# Substitutions at the interface between a nanobody and a DUF2835 protein

A tyrosine, set beside a phenylalanine near the end of a helix, was the most distinctive residue of the site examined here. It belonged to a DUF2835 domain-containing protein from Gammaproteobacteria, and the sequence used may represent a single domain of that protein.

Target sequence: MNEYILPIHLTALETEQLFYGSGLHHIVVTAENGLRVQLALRHLVPFITRDGISGRFRLRTNAQHAFISLEKL

Starting nanobody (VHH) sequence: QVQLQESGGGLVQAGGSLRLSCAASRSSFRFIAMNWYRQPPGMQRELVATILANGGTDYADSVKGRFTISRDRARNTVYLQMNSLKPEDTGVYYCNAYYLSPRYDGALEYWGQGTQVTVSS

A model of the two together, with the target as the first chain:
Amino acid sequence: MNEYILPIHLTALETEQLFYGSGLHHIVVTAENGLRVQLALRHLVPFITRDGISGRFRLRTNAQHAFISLEKL
Amino acid sequence: QVQLQESGGGLVQAGGSLRLSCAASRSSFRFIAMNWYRQPPGMQRELVATILANGGTDYADSVKGRFTISRDRARNTVYLQMNSLKPEDTGVYYCNAYYLSPRYDGALEYWGQGTQVTVSS
């Protein structure tokens, strides 16, 4: 079980471009421990607001680095 | 008001194929994400496949290469083509969609009622 704290701050415009325009299905986020973590965009959808996506998030993965959960702190 | 309705489930032999459909009720809403989940007997519901508004797709490892999600944007309908089915694919398959409402701060989540898929050996 791995755990990462991800600070994510996307403006409304950045969020729109990412989800509507880019064709990407992942982003890379630098965790608070300095590690670069790939996060599938689908896991961020519940956290979208009119102001974008902003907060600190707890990501949990299994031993094979497969997604388990994402929680906004 | 949006309702999601799944169809296309049924009983199929291992190695066979099914195509699931999920139609959104008469809505011009552009969903930011549409998903398929499944709930195997006695287990928790799990994400199977995703299609985003930007066209990006993603799959659970257990179905990669066998399942394909696709979308007809004009009809707000999402499909799941399931090939090379295995008994472990048995479960209730649920359609799920997110809509970013101009009236609400956040994404609204919608679920279908589910369609049973049974894969016999």
């Amino acid at each position: 079980m791995n755990e990462y704290i991800l600070p994510i701050h996307l403006t409304a415009l950045e969020t729109e471009q990412l989800f509507y325009g880019s064709g990407l299905h992942h982003i890379v986020v630098t965790a608070e421990n300095g590690l670069r973590v790939q996060l599938a965009l689908r896991h961020l959808v519940p956290f979208i607001t009119r102001d974008g996506i902003s907060g600190r998030f707890r990501l949990r993965t299994n031993a094979q680095h497969a997604f388990i959960s994402l929680e906004k702190l | 008001q949006v309702q999601l309705q799944e169809s296309g489930g049924g009983l199929v032999q291992a190695g066979g194929s099914l195509r699931l459909s999920c139609a959104a009720s008469r809505s011009s809403f552009r969903f930011i994400a549409m998903n398929w989940y499944r709930q195997p007997p006695g287990m928790q519901r799990e994400l199977v496949a995703t299609i985003l508004a930007n066209g990006g797709t993603d799959y659970a490892d257990s179905v990669k290469g066998r399942f394909t999600i696709s979308r007809d944007r004009a009809r707000n309908t999402v499909y799941l083509q399931m090939n090379s089915l295995k008994p472990e694919d048995t479960g209730v398959y649920y359609c799920n969609a997110y809509y970013l409402s101009p009236r609400y701060d956040g994404a609204l989540e919608y679920w279908g009622q589910g369609t049973q898929v049974t894969v016999s050996s």

All structures and binding outcomes were computed predictions, and none was measured in an assay. Each candidate was made from the incumbent, the best design up to that point, and compared with it. Residues were numbered sequentially along each chain, without an antibody numbering scheme, and belong to the nanobody unless assigned to the target.

## Positions across the three binding loops

Candidate 1 carried I32V in CDR1. The starting nanobody could not be placed reliably on the target, so neither I32 nor any other starting residue had assignable contacts. I32V had no appreciable effect on predicted binding and was not kept. V32 lay against target F19 and Y20, a reasonable setting for a small hydrophobic side chain, although these contacts brought no evident advantage.

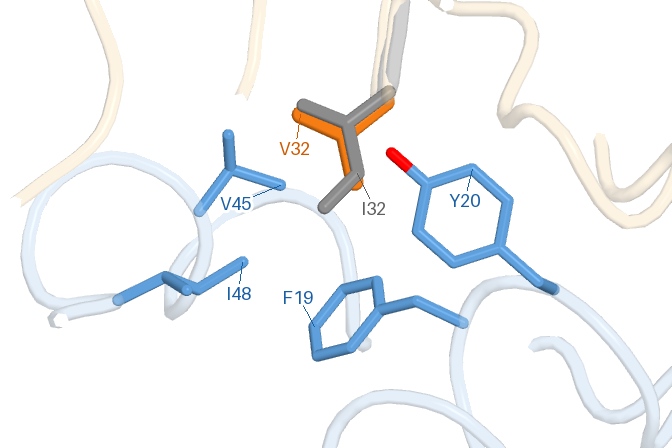
I32V with target F19, Y20, V45 and I48, showing the old side chain in gray, the new one in orange and target residues in blue. Only one of the repeated predictions is pictured each time, with dashes for its possible hydrogen bonds; a bond that most other predictions lack is treated as absent in the text.

Candidate 2 combined G56S in CDR2 with P102Q in CDR3. Its predicted affinity stood about level with that of the incumbent, which was retained. The binding mode remained uncertain, but the result suggested that neither the flexibility of G56 nor the rigidity of P102 was indispensable.

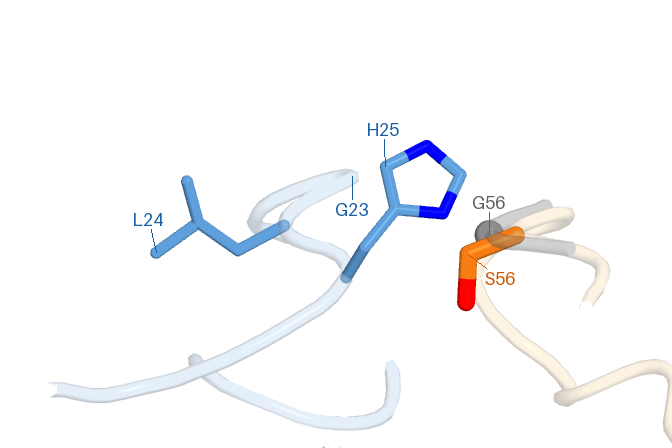
G56S with target G23, L24 and H25.

Candidate 3 paired L52D in CDR2 with A107Y in CDR3. Modelled binding by this variant trailed that of the incumbent. No dependable contacts emerged. Either a charge in place of leucine or a large ring in place of alanine could have been responsible.

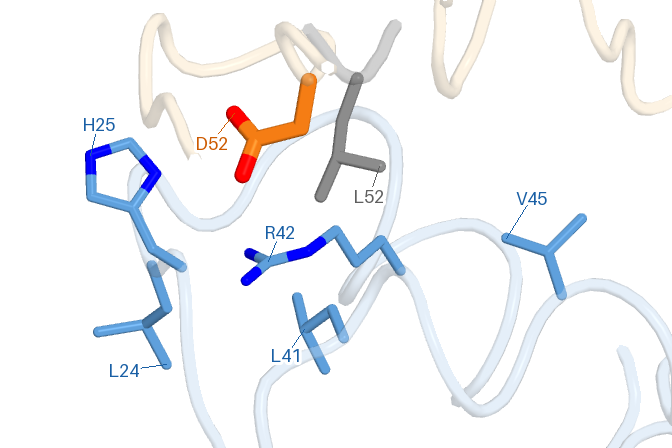
L52D with target L24, H25, L41, R42 and V45.

Candidate 4 introduced N54I in CDR2 and D105Y in CDR3. The computed outcome for engagement of the target was a loss. Both substitutions exchanged small polar groups for more hydrophobic ones and may have removed hydrogen bonds, but the complex was too uncertain to show this.

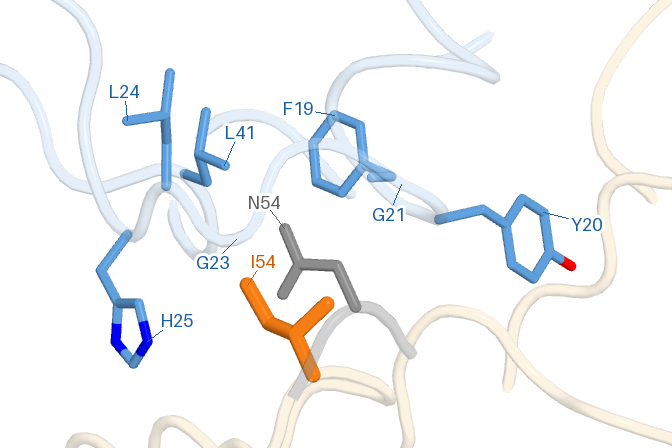
N54I with target F19, Y20, G23, L24 and H25.

Candidate 5 carried only Y98L, near the start of CDR3. The substitution weakened predicted binding. Although L98 had no assignable partners, the result implied that hydrophobicity alone did not replace tyrosine, whose ring or hydroxyl may have supported the loop or the interface.

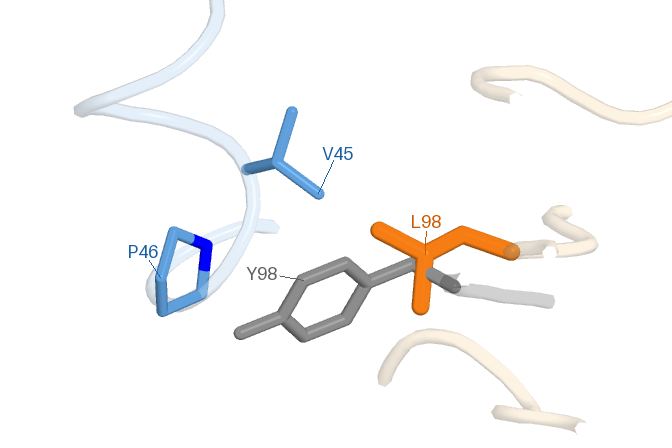
Y98L with target V45 and P46.

Candidate 6 altered CDR2 twice, with N54V and G56Q. Its expected affinity was roughly level with the incumbent's, and neither change was adopted. Its position on the target was unresolved. Valine at 54 and glutamine at 56 appeared to be tolerated, unless their effects cancelled.

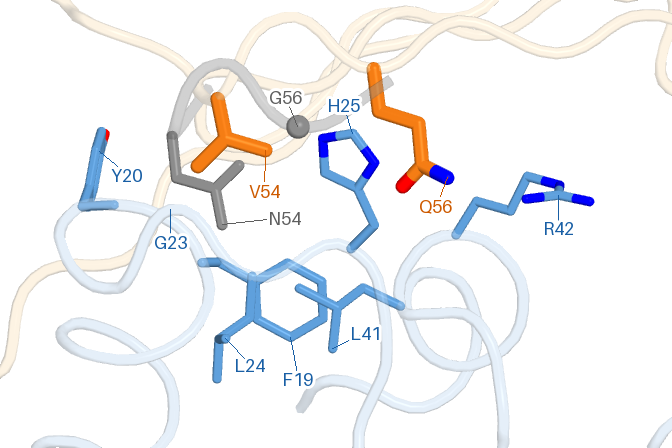
N54V and G56Q with target F19, Y20, G23, H25 and R42.

Candidate 7 placed Y98Q and A107D in CDR3. Predicted binding by this variant fell behind that of the incumbent. No reliable contacts explained the decline, which was consistent with a need for tyrosine at 98, though the new charge at 107 could also have contributed.

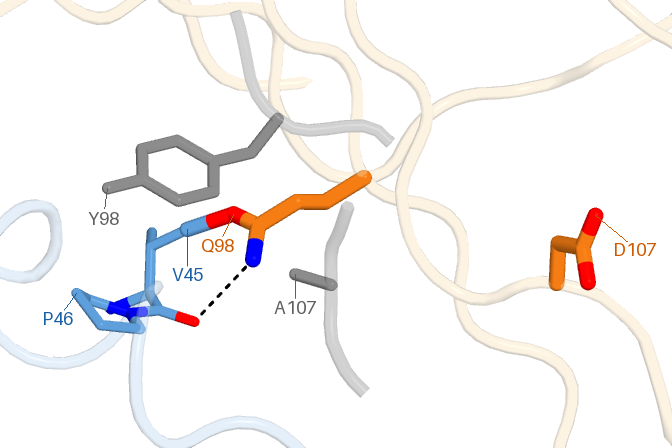
Y98Q and A107D with target V45 and P46.

Candidate 8 joined A33P in CDR1 to L100V in CDR3. The modelled result was a loss of target engagement, again without a settled binding mode. Proline removed a backbone hydrogen-bond donor and valine shortened a hydrophobic side chain, and either might have been costly.

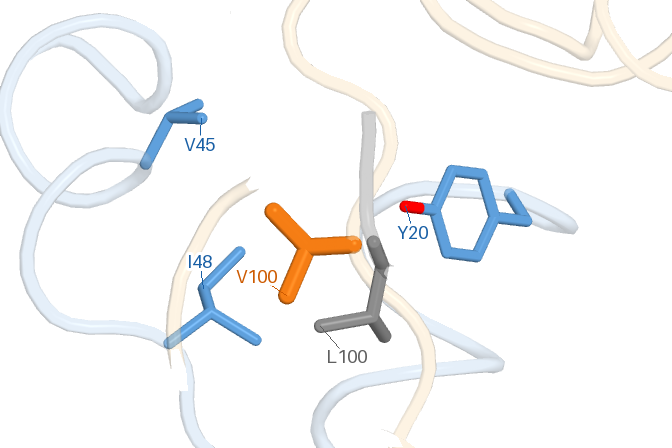
L100V with target Y20, V45 and I48.

Candidate 9 carried G56L alone in CDR2. This substitution was predicted to weaken binding, and the partners of L56 could not be established. Because serine and glutamine had been tolerated in paired substitutions, the branched, hydrophobic bulk of leucine seemed a likelier cause than the loss of glycine itself.

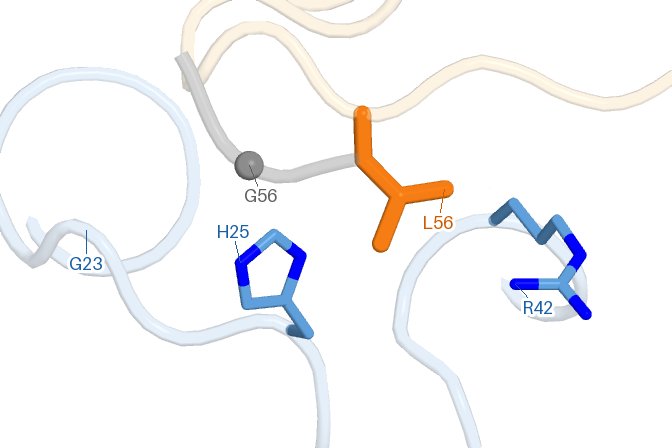
G56L with target G23, H25 and R42.

Candidate 10 moved a negative charge along CDR3 through Y98D and D105N. Its computed affinity stood below that of the incumbent. The modelled complex offered no firm explanation. Removal of Y98 again accompanied a decline, but its effect could not be separated from that of neutralizing D105.

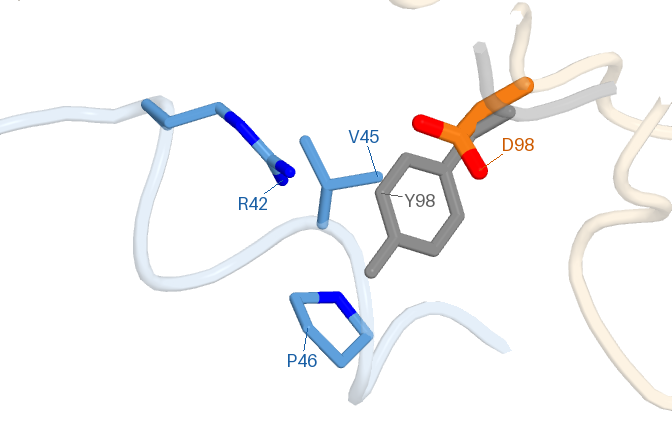
Y98D with target R42, V45 and P46.

Candidate 11 combined L52I in CDR2 with Y98P in CDR3. The variant trailed the incumbent in predicted binding and yielded no trustworthy contacts. L52I only shifted a branch point, whereas Y98P removed a ring and constrained the backbone, making it the more plausible, though unproven, cause.

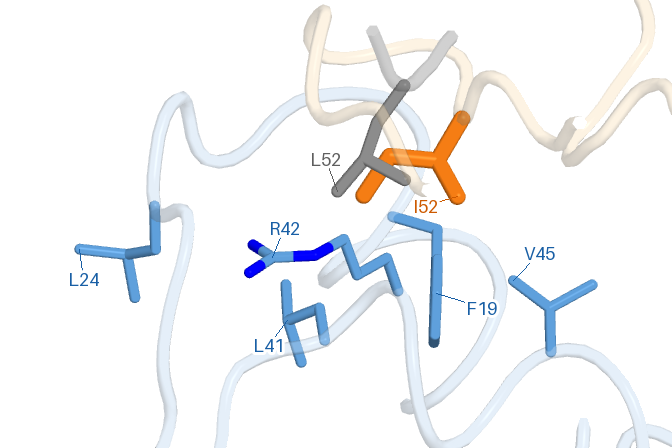
L52I with target F19, L24, L41, R42 and V45.

Candidate 12 changed the middle of CDR3 with P102L and Y104A. The predicted consequence for engagement was a loss, and the interface stayed undefined. The earlier tolerance of P102Q argued against a strict need for proline, leaving the added leucine, the missing aromatic ring or both as possible reasons.

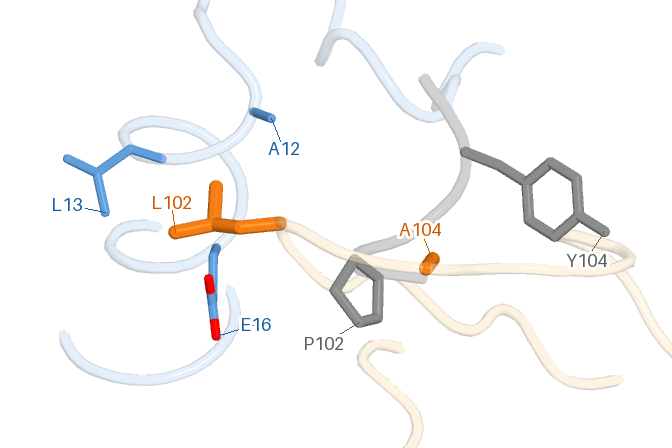
P102L and Y104A with target A12, L13 and E16, the old binder being laid onto the new pose.

Candidate 13 carried the adjacent CDR2 substitutions G56K and T57A. Together they weakened modelled binding. With no reliable placement on the target, the effect of a long cationic side chain could not be distinguished from that of losing the threonine's hydroxyl and branching.

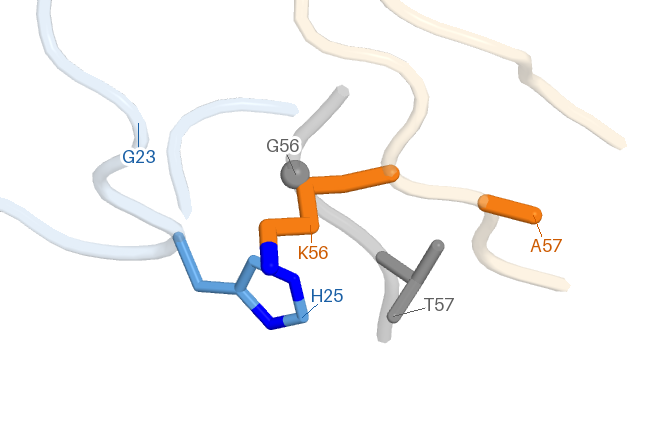
G56K and T57A with target G23 and H25.

Candidate 14 paired N54V in CDR2 with L100I in CDR3. Predicted affinity lay below that of the incumbent, which was still the starting design, and contacts remained unassigned. N54V had been tolerated alongside G56Q, while both candidates with a β-branched residue at 100 had declined. This hinted at a preference for L100, although no candidate changed it alone.

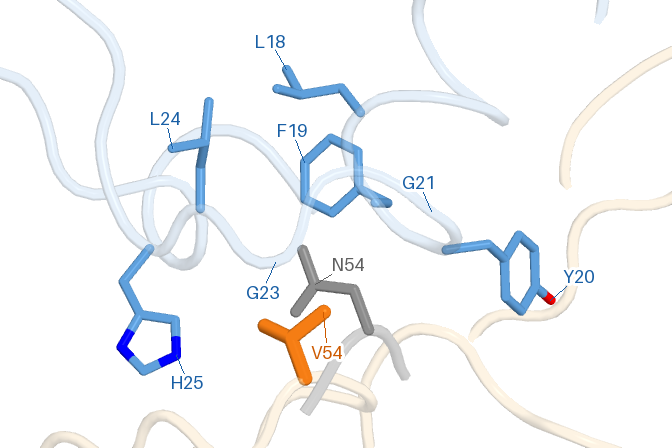
N54V with target L18, F19, Y20, G23 and L24.

## CDR1 and CDR3 at the target helices

Candidate 15 carried A33M in CDR1, replacing an alanine that had no established partner. Predicted binding by the A33M variant surpassed that of the incumbent, and it became the new incumbent. M33 rested against target R42 and V45, about one helical turn apart. The long, flexible methionine probably reached a surface inaccessible to alanine, formed by the valine and the aliphatic stem of the arginine. As the only substitution, it could be credited with the gain.

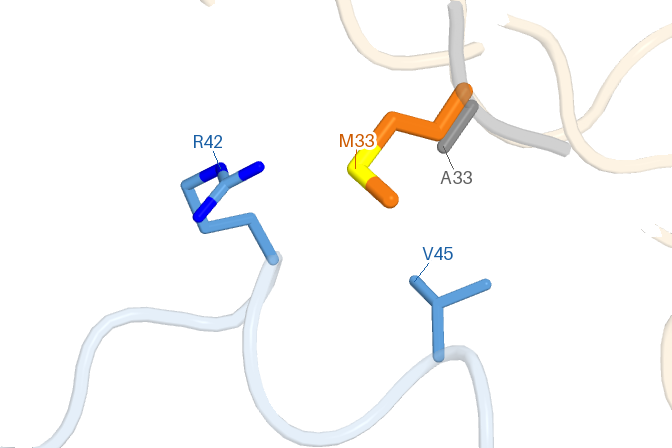
A33M with target R42 and V45.

Candidate 16 added F31L in CDR1 and A107V in CDR3. In the incumbent, F31 had made no persistent contact, and A107 had only grazed target V45 and I48. The computed outcome for engagement was a large improvement, and both substitutions were carried forward.

The backbone of L31 formed a hydrogen bond to target Y20, while V107 sat against target P46 and I48. Elsewhere, R30 gained a salt bridge with target E16 and I32 reached target I48, whereas L100 lost its contact with target I48 and D105 its contact with target T49. Valine plausibly covered the hydrophobic patch more fully than alanine, and leucine may have let CDR1 settle into a position suited to polar bonding. Their separate contributions were not determined.

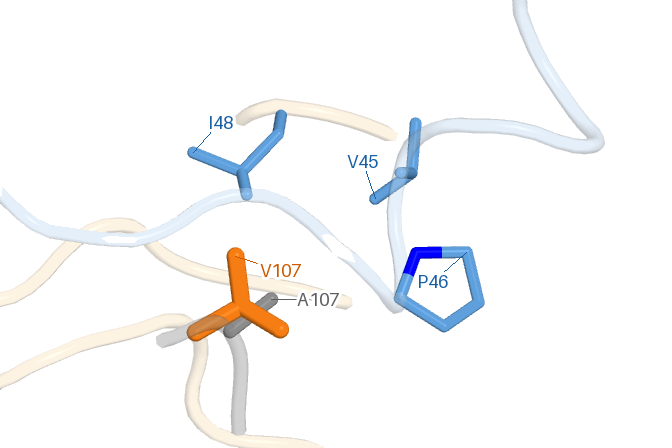
A107V with target V45, P46 and I48.

## CDR2 beside target R42

Candidate 17 introduced T50D and D58P in CDR2. T50 had lain against target R42, and D58 had made marginal contact with the same arginine. The pair greatly weakened predicted binding and was discarded.

D50 stayed against target R42 and formed a salt bridge with it, but P58 had no lasting contact. I32 also parted from target F19 and Y20, and L52 from target R42. Proline may have distorted the strand leaving CDR2, or the new carboxylate may have been costly to bury. In either case, an added salt bridge did not ensure a better interface when hydrophobic contacts were lost elsewhere.

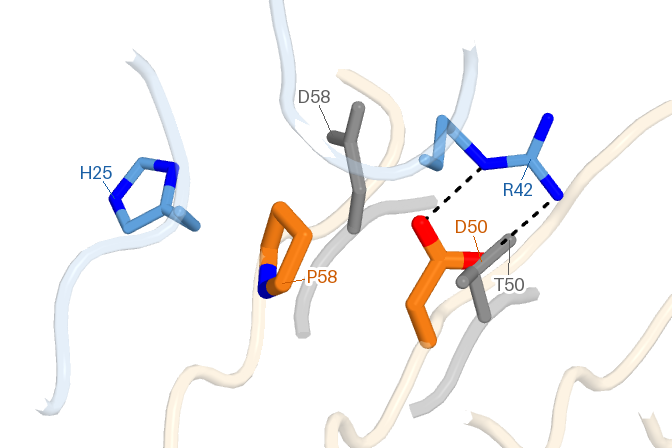
T50D and D58P with target H25 and R42.

## The hydrophobic surface around target V45

Candidate 18 combined I32V in CDR1 with V107P in CDR3. I32 had contacted target F19, Y20, V45 and I48, and V107 had contacted target P46 and I48. Predicted affinity after these substitutions stood above that of the incumbent, and both were kept.

V32 retained target F19, Y20 and V45, and P107 retained target P46. Both gave up target I48, which L100 now contacted again, and D105 returned to target T49. The more compact pair may have made room for L100, and proline may have steadied CDR3. I32V alone had been neutral in the starting design, but that background differed, so the gain could not be assigned to V107P alone.

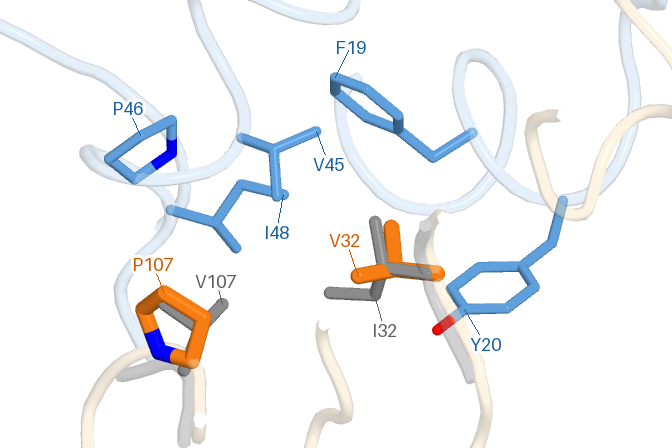
I32V and V107P with target F19, Y20, V45, P46 and I48.

Candidate 19 carried V32I and M33S in CDR1. V32 had rested against target F19, Y20 and V45, and M33 against target R42 and V45. Modelled binding by this variant trailed far behind that of the incumbent, which was retained.

I32 contacted target V45 and I48 but neither aromatic residue, and S33 only brushed target V45. L100 also lost target Y20, and D105 lost target T49. A serine too short to fill the space left by methionine would fit the earlier gain from A33M, although the accompanying return to isoleucine may have shared in the loss.

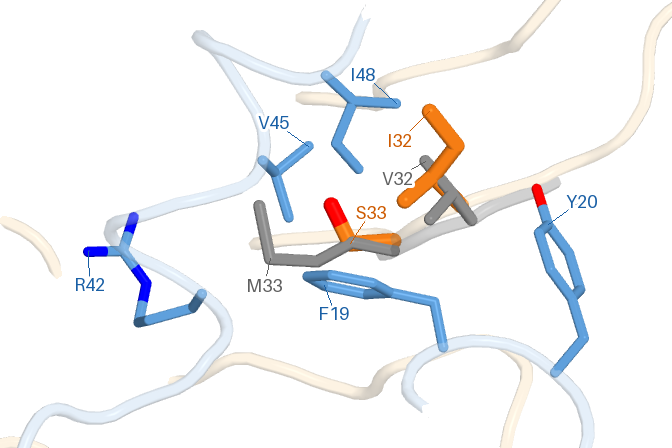
V32I and M33S with target F19, Y20, R42, V45 and I48.

## The interface as a whole

Candidate 18 was the best design overall. It carried F31L, I32V, A33M and A107P relative to the start, was predicted to bind far better, and had a confidently modelled interface.

Final nanobody sequence: QVQLQESGGGLVQAGGSLRLSCAASRSSFRLVMMNWYRQPPGMQRELVATILANGGTDYADSVKGRFTISRDRARNTVYLQMNSLKPEDTGVYYCNAYYLSPRYDGPLEYWGQGTQVTVSS

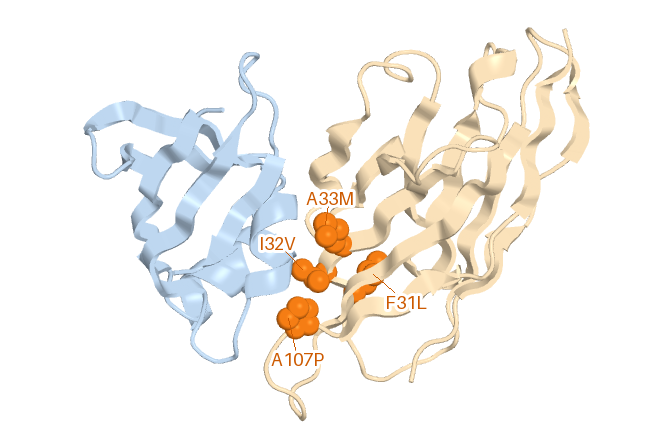
The final complex, with the target in pale blue, the nanobody in pale orange and side chains that differ from the start as orange spheres.

The predictions favored a binder that spanned two helical patches, one at target F19 and Y20 and the other running from target L41 through P46 to the adjoining loop residue I48. In CDR1, this meant a compact hydrophobic V32 between target F19, Y20 and V45, and a long hydrophobic M33 against target R42 and V45. In CDR3, it meant an aromatic Y98 on target V45, L100 across target Y20 and I48, and a small nonpolar residue at 107 on target P46. L52 and A53 extended this surface to target L41 and Y20, respectively. Among these preferences, those for M33 and Y98 had the most direct support, coming from single substitutions.

Polar contacts bordered this core in the favored model. R30 and D58 formed salt bridges with target E16 and R42, respectively, and T50 and framework L47 also flanked that arginine. The backbones of L31 and T57 were hydrogen-bonded to target Y20 and H25, respectively, and D105 to the backbone of target R50. N54 bonded to target S22 and the backbone of target L18, F19 and L24, although its necessity was not established.

The predictions disfavored a short side chain at 33, the tested replacements of Y98, and leucine at 56. On the less direct evidence of paired substitutions, they also argued against β-branched residues at 100, aspartate at 50, 52 or 107, and proline at 33 or 58. Overall, they favored nonpolar side chains sized to the surface between target Y20 and V45, and disfavored gaining a charge pair at the expense of that fit.